Substitutions in a minibinder against a DUF2591 domain-containing protein

The target is a DUF2591 domain-containing protein from Burkholderiales.

Target sequence: MKVAELEGALLDYWVARAQEIDGPFARGNYCFIRSGGADVIYSPSGDWARGGPIIEHARIQIVPQDVNHLRWSAYVDEGLKLGAVPVEQYGETPLVAAMRAYVASRFGDNVPDGGI

Starting binder sequence: SPNTEYEKKFVAVVEREAAAGRESSEVAGNILAIMNAYRSVMDEPKPNKGRAKILLKRLEDFMRGQDLSDETIAAGEDVQKQGAALLA

Predicted structure:
């Protein structure tokens, strides 16, 4: 499955995997993680409180840019080899673009189908 | 597609200074790796300006931390000027 096509709970699931969070799962329209003995909603692609720290830590560049009818581009350059081309992804919101770029920086352009 | 004259000069200076032992071979290899990535982006039919700008910034940041000759620094600055004009 292409990272560029990830959205919603599936995108959030792969962000949790990129964060090395143990045991993320999708149920209905949401991704859940285990926190403090409870299952809680994990939506870095829709919730700035979750996505903001990831953007800060990975130093994700977010640019308002119209590409393929998407209004935002995001770039990840941190942790790449000096000769690697920077990661670039797109999204309808800054968080979606940033979270796709973050996932692609860890797993490349594709993730396993049915990873949920 | 034809290479730019500033990039050719910069690569030649980097290679020459490393071969002469005046600059580290590892540092030269890292500079050339960044330039190869930059060239690969700029050689696309429609170069991605965002990626290209990031690679020029990577080059600047890497060179700032290194012990380089004045000629290598000046040639790198010419690449930065040309890149800024192309990507404006």
């Amino acid at each position: 499955m292409k990272v560029a096509e990830l959205e919603g709970a599936l995108l959030d699931y792969w962000v949790a995997r990129a964060q090395e969070i143990d045991g993320p799962f999708a149920r209905g329209n949401y991704c859940f993680i285990r926190s403090g003995g409870a299952d809680v909603i994990y939506s870095p692609s829709g919730d700035w409180a979750r996505g903001g720290p990831i953007i800060e830590h990975a130093r994700i560049q977010i640019v308002p840019q119209d590409v393929n009818h998407l209004r935002w581009s995001a770039y990840v350059d941190e942790g790449l080899k000096l000769g690697a081309v920077p990661v670039e992804q797109y999204g309808e919101t800054p968080l979606v673009a940033a979270m796709r770029a973050y996932v692609a920086s860890r797993f490349g352009d594709n993730v396993p189908d049915g990873g949920i | 597609s034809p290479n730019t004259e500033y990039e050719k000069k910069f690569v030649a200076v980097v290679e020459r200074e490393a071969a002469a032992g005046r600059e580290s071979s590892e540092v030269a290899g890292n500079i050339l790796a960044i330039m190869n990535a930059y060239r690969s982006v700029m050689d696309e039919p429609k170069p991605n300006k965002g990626r290209a700008k990031i690679l020029l910034k990577r080059l600047e940041d890497f060179m700032r931390g290194q012990d380089l000759s004045d000629e290598t620094i000046a040639a790198g600055e010419d690449v930065q000027k040309q890149g800024a004009a192309l990507l404006a």

All structures and outcomes here are computed predictions rather than measurements, and real binding may differ.

1. Problem: The first design puts tyrosine in place of Ile34, which sits on the binder's second helix against target Leu82. Is it a stronger binder than the parent sequence, meaning the best design so far? Solution: No, it is predicted to be far weaker. The binder cannot be placed reliably on the target, perhaps because the aromatic ring is too bulky for the space beside Leu82.

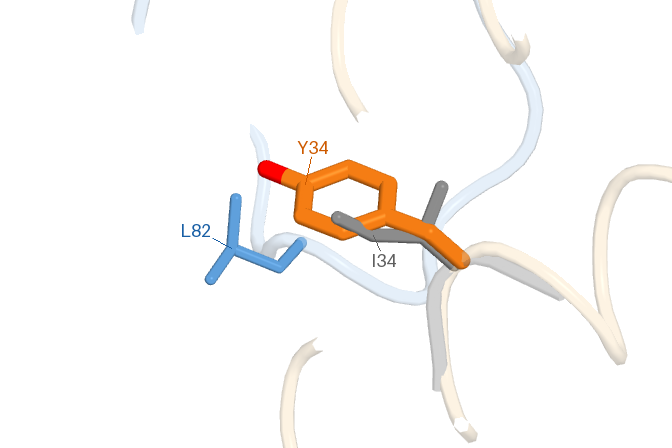
Tyrosine (orange) in place of Ile34 (gray), overlaid on the parent's pose, with target Leu82 in blue. Dashes in these pictures mark polar contacts in a single prediction; some don't hold up in repeat predictions, and the text doesn't count them.

2. Problem: Asn48, in a binder loop, hydrogen-bonds to target Glu88. Should we expect histidine in place of Asn48 to boost binding? Solution: No, expect a decline. The modelled binding arrangement becomes uncertain. Histidine can form hydrogen bonds, but its larger, rigid ring may not present a donor at the right distance and angle.

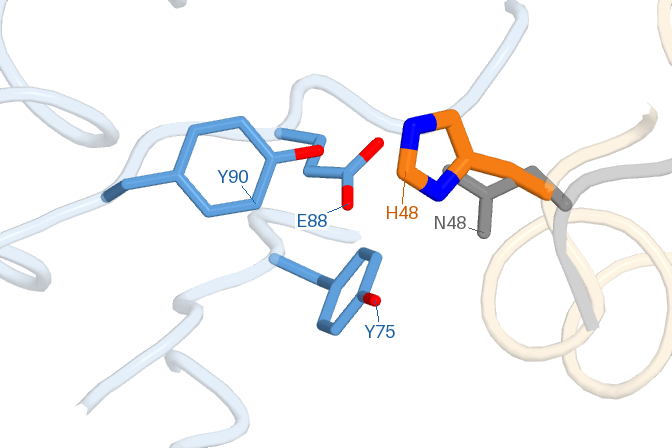
Histidine in place of Asn48, with target Tyr75, Glu88 and Tyr90.

3. Problem: Imagine a design with valine in place of Asn30, a second-helix residue that touches target Leu82. How would its affinity compare with the parent's? Solution: Predicted affinity is much lower, and no dependable complex emerges. A hydrophobic group might seem suited to leucine, but valine branches close to the backbone, which may spoil the fit or strain the helix.

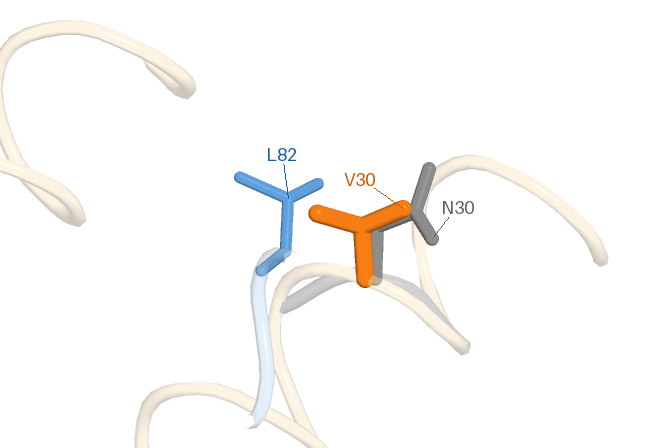
Valine in place of Asn30, overlaid on the parent's pose beside target Leu82.

4. Problem: Ile54, on the binder's third helix, rests against target Tyr75, Asp77 and Pro86. Does alanine in place of Ile54 make a stronger binder? Solution: No, the prediction is a far weaker one, with no trustworthy position on the target. Alanine's methyl group probably cannot fill the space by the tyrosine and proline rings.

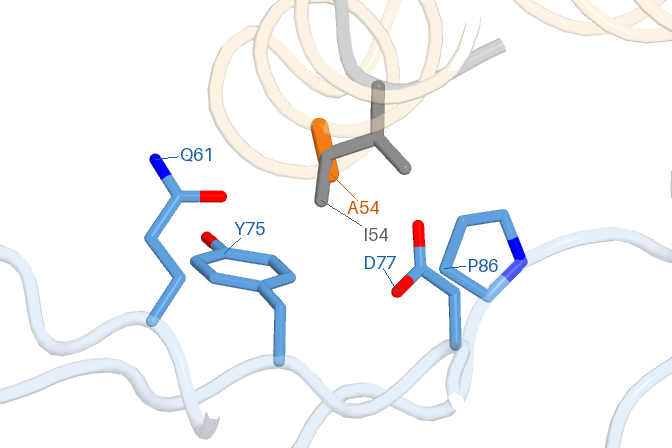
Alanine in place of Ile54, with target Gln61, Tyr75, Asp77 and Pro86.

5. Problem: The binder's Arg58, also on the third helix, forms a salt bridge with target Asp77, hydrogen-bonds to the backbone of Leu82 and Ala84, and lies against Leu82. Is serine in place of Arg58 likely to boost binding? Solution: No, expect a steep decline. The binder's placement is uncertain. Serine is short and uncharged, so it presumably can neither pair with the aspartate nor reach the target loop's backbone.

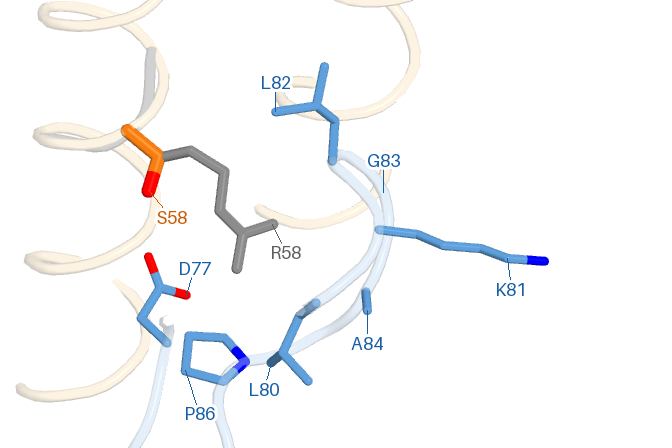
Serine in place of Arg58, overlaid on the parent's pose near target Asp77, Leu82 and Ala84.

6. Problem: Arg51, on the binder's third helix, contacts target Tyr75, Val85 and Pro86 and hydrogen-bonds to the Pro86 backbone. How would affinity compare with phenylalanine in place of Arg51? Solution: Computed affinity is much lower, and the complex is poorly defined. Although these neighbours are largely hydrophobic, the site may need a flexible chain with a positive tip, which a rigid, neutral ring cannot supply.

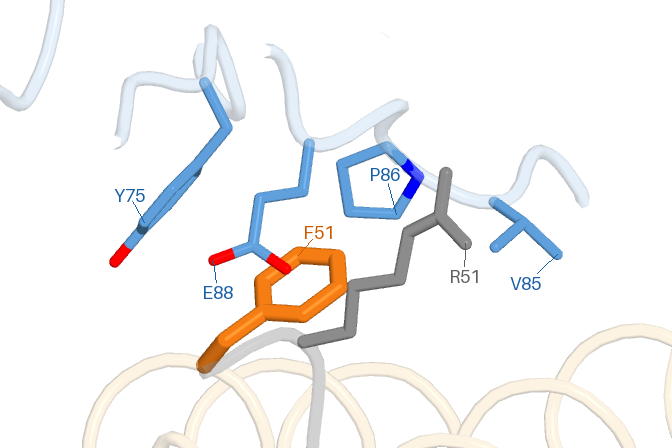
Phenylalanine in place of Arg51, with target Tyr75, Val85, Pro86 and Glu88.

7. Problem: Farther along the third helix, Phe62 touches target Leu82. Is a design with tyrosine in place of Phe62 a stronger binder? Solution: Yes, it is predicted to be stronger, and it becomes the parent sequence. Tyr62 still leans on Leu82 and gains no new partner, so the contacts do not explain the improvement. The hydroxyl may simply suit a partly exposed position.

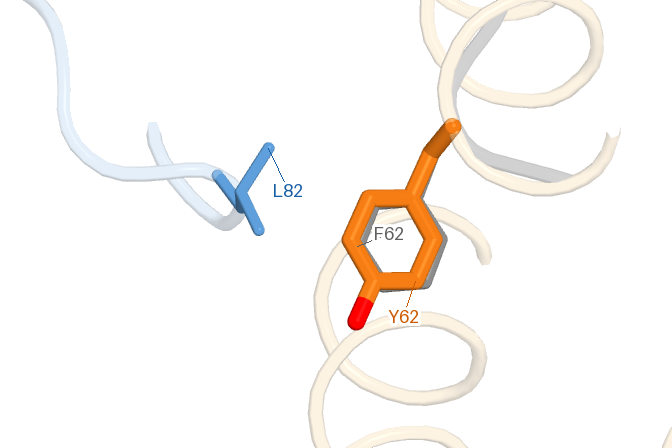
Tyrosine in place of Phe62, with target Leu82.

8. Problem: Asp43, on the binder's second helix, has no consistent contact with the target. Should alanine in place of Asp43 boost binding? Solution: No, expect essentially no change, and the parent keeps aspartate. Alanine makes no lasting contact either, which probably explains why removing the charge matters so little.

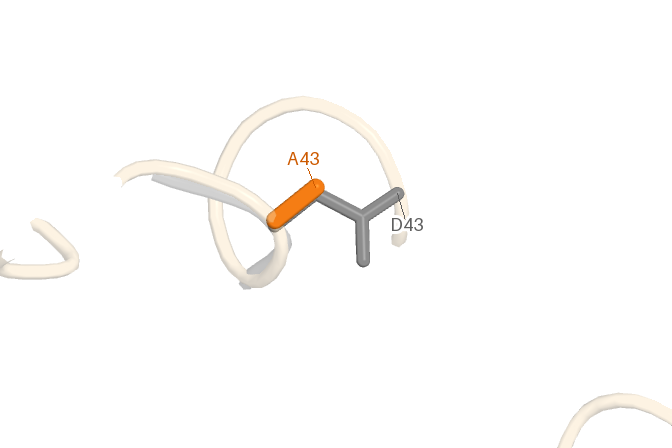
Alanine in place of Asp43, with no target residue near enough to draw.

9. Problem: Imagine the parent with lysine in place of Arg51, the residue that meets target Tyr75, Val85 and Pro86 and bonds to the Pro86 backbone. How would affinity compare? Solution: Predicted affinity is higher, and Lys51 joins Tyr62 in the parent sequence. Lysine touches the same residues without the backbone hydrogen bond, so that bond appears dispensable. Unlike phenylalanine, it preserves a flexible, positive side chain, though the contacts do not show why it surpasses arginine.

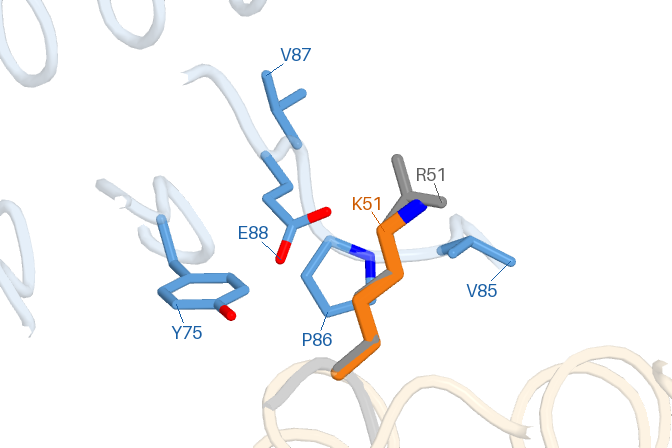
Lysine in place of Arg51, with target Tyr75, Val85, Pro86 and Glu88.

10. Problem: In the updated parent, Arg58 still pairs with target Asp77 and holds the loop at Leu82 and Ala84. Does serine in place of Arg58 give a stronger binder in this setting? Solution: No, modelled binding is again far weaker, with no reliable docking position. Lys51 and Tyr62 apparently cannot compensate for the arginine's interactions.

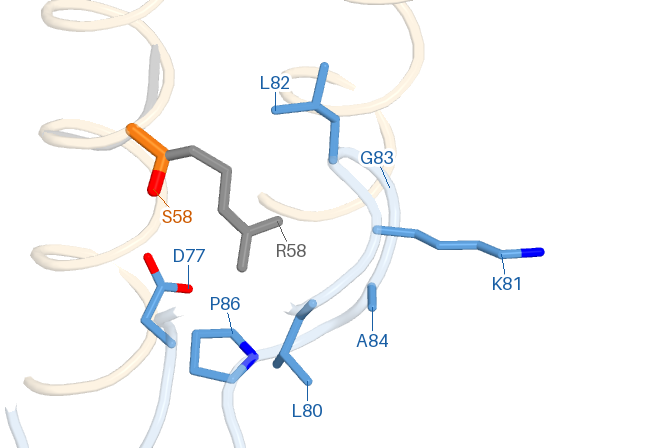
Serine in place of Arg58, overlaid on the updated parent's pose near target Asp77, Leu82 and Ala84.

11. Problem: Leu55, on the binder's third helix, sits against target Pro86. Should we expect a boost from histidine in place of Leu55? Solution: No, expect a large decline in binding. The prediction settles on no convincing complex. Proline's ring offers a nonpolar surface, which probably suits leucine better than a flat, polar imidazole.

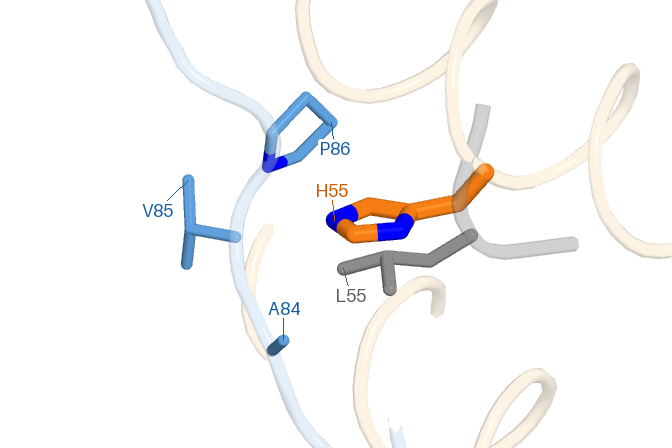
Histidine in place of Leu55, with target Ala84, Val85 and Pro86.

12. Problem: Ala37, on the binder's second helix, only grazes target Gly83, Ala84 and Val85. With lysine in place of Ala37, how would affinity compare? Solution: It is predicted to be much lower, and the binding geometry is unresolved. Light contact need not mean spare room: the helix probably passes too close to the target loop to admit a long, charged side chain.

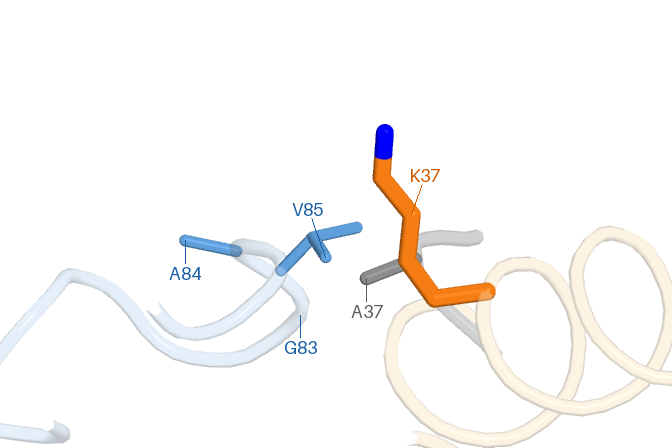
Lysine in place of Ala37, with target Gly83, Ala84 and Val85.

13. Problem: The binder's Arg58 combines contact against target Leu82 with polar bonds to Asp77 and the loop backbone. Is a design with leucine in place of Arg58 a stronger binder? Solution: No, it is computed to be far weaker and cannot be positioned with confidence. Leucine offers hydrophobic bulk but, like serine, lacks the charge and reach that this site seems to require.

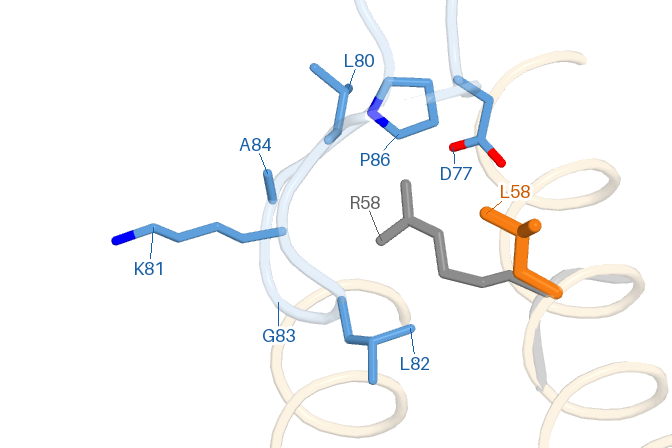
Leucine in place of Arg58, overlaid on the parent's pose near target Asp77, Leu82 and Ala84.

14. Problem: The binder's Ile54 still contacts target Tyr75, Asp77 and Pro86. Should alanine in place of Ile54 boost binding now that the parent carries Lys51 and Tyr62? Solution: No, expect another sharp decline. The complex is again uncertain, and the same result in both backgrounds suggests that isoleucine's bulk is important here.

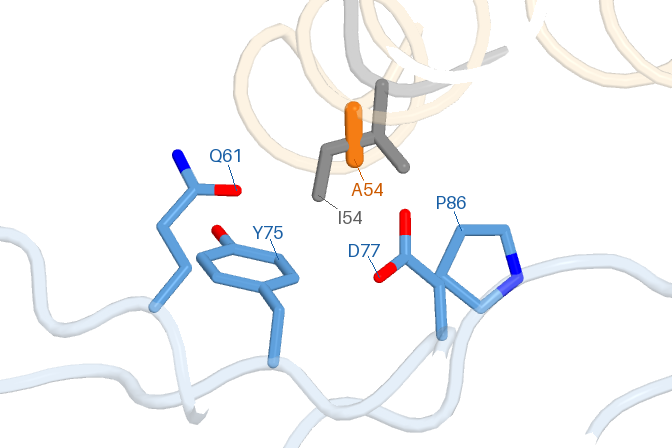
Alanine in place of Ile54, with target Gln61, Tyr75, Asp77 and Pro86.

15. Problem: Imagine lysine in place of Arg58, the binder's link to target Asp77, Leu82 and Ala84. How would affinity compare? Solution: Predicted affinity is roughly unchanged, so the parent keeps arginine. Lysine reproduces the salt bridge, the backbone hydrogen bonds and the Leu82 contact. Elsewhere, binder Ile54 gains contact with target Gln61, while binder Lys51 loses contact with target Pro86. Taken with serine and leucine, this suggests that length and positive charge are what count at position 58.

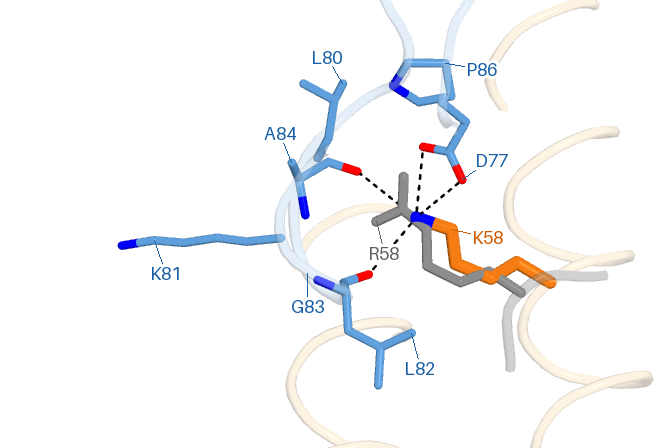
Lysine in place of Arg58, with target Asp77, Leu82 and Ala84.

16. Problem: This design has asparagine in place of Ile34, a second-helix partner of target Leu82. Is it a stronger binder than the parent sequence? Solution: No, it is predicted to be far weaker, with no well-defined bound arrangement. A polar amide is probably a poor partner for leucine. Together with the tyrosine result, this points to a need for both moderate size and nonpolar character.

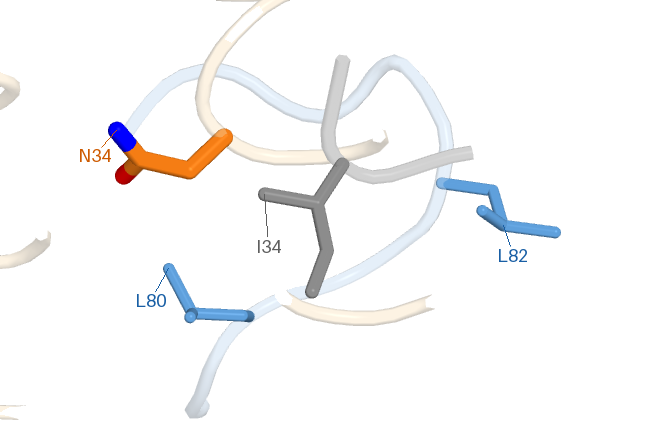
Asparagine in place of Ile34, with target Leu80 and Leu82.

17. Problem: The binder's loop residue Asn48 still hydrogen-bonds to target Glu88. Should we expect serine in place of Asn48 to boost binding? Solution: Yes, a boost is predicted, and the substitution is kept. Ser48 preserves the hydrogen bond, while binder Lys51 gains contact with Glu88 and loses it with target Pro86. A smaller donor may let the lysine approach the acidic side chain, whereas the bulkier histidine may crowd the site.

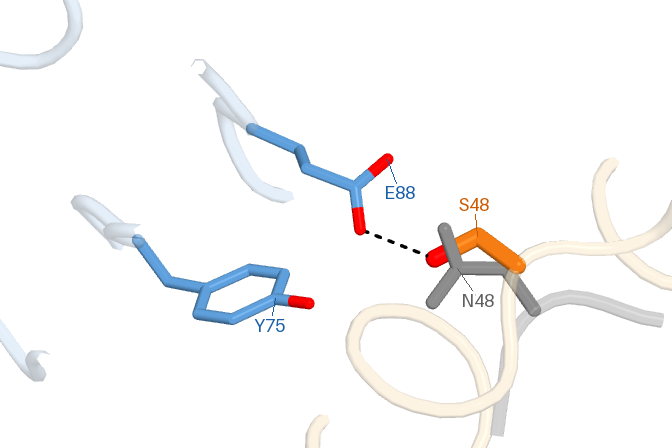
Serine in place of Asn48, with target Tyr75 and Glu88.

The best design overall carries serine in place of Asn48, lysine in place of Arg51 and tyrosine in place of Phe62. It is predicted to bind far better than the starting sequence, and its interface is modelled with confidence.

Final binder sequence: SPNTEYEKKFVAVVEREAAAGRESSEVAGNILAIMNAYRSVMDEPKPSKGKAKILLKRLEDYMRGQDLSDETIAAGEDVQKQGAALLA

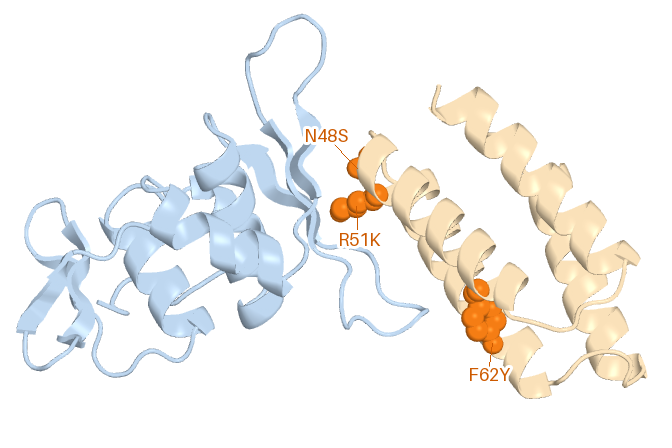
The whole final complex, with the target pale blue, the binder pale orange and the side chains that differ from the start as orange spheres.

The predictions favor a binder that grips the target loop from Asp77 to Pro86 and reaches the flanking strand residues Tyr75 and Glu88. Binder position 58 needs a long, positive side chain, arginine or lysine, to pair with target Asp77 and bond to the loop backbone. Around it, the favored binder residues are aliphatic: Ile34 against target Leu82, Ile54 against target Tyr75 and Pro86, and Leu55 against target Pro86. Target Leu82 is also met by binder position 30, where asparagine is preferred to valine, and position 62, where tyrosine is preferred to phenylalanine. Binder Val41 touches target Val85, but its importance is untested.

Near target Glu88, the predictions favor a small hydrogen-bond donor, serine, at binder position 48 and a flexible, positive lysine at 51. They argue against a ring at either position, tyrosine or asparagine at 34, histidine at 55, trimming 54 to alanine, replacing the small Ala37 with a long, charged residue, and giving 58 a shorter, neutral side chain.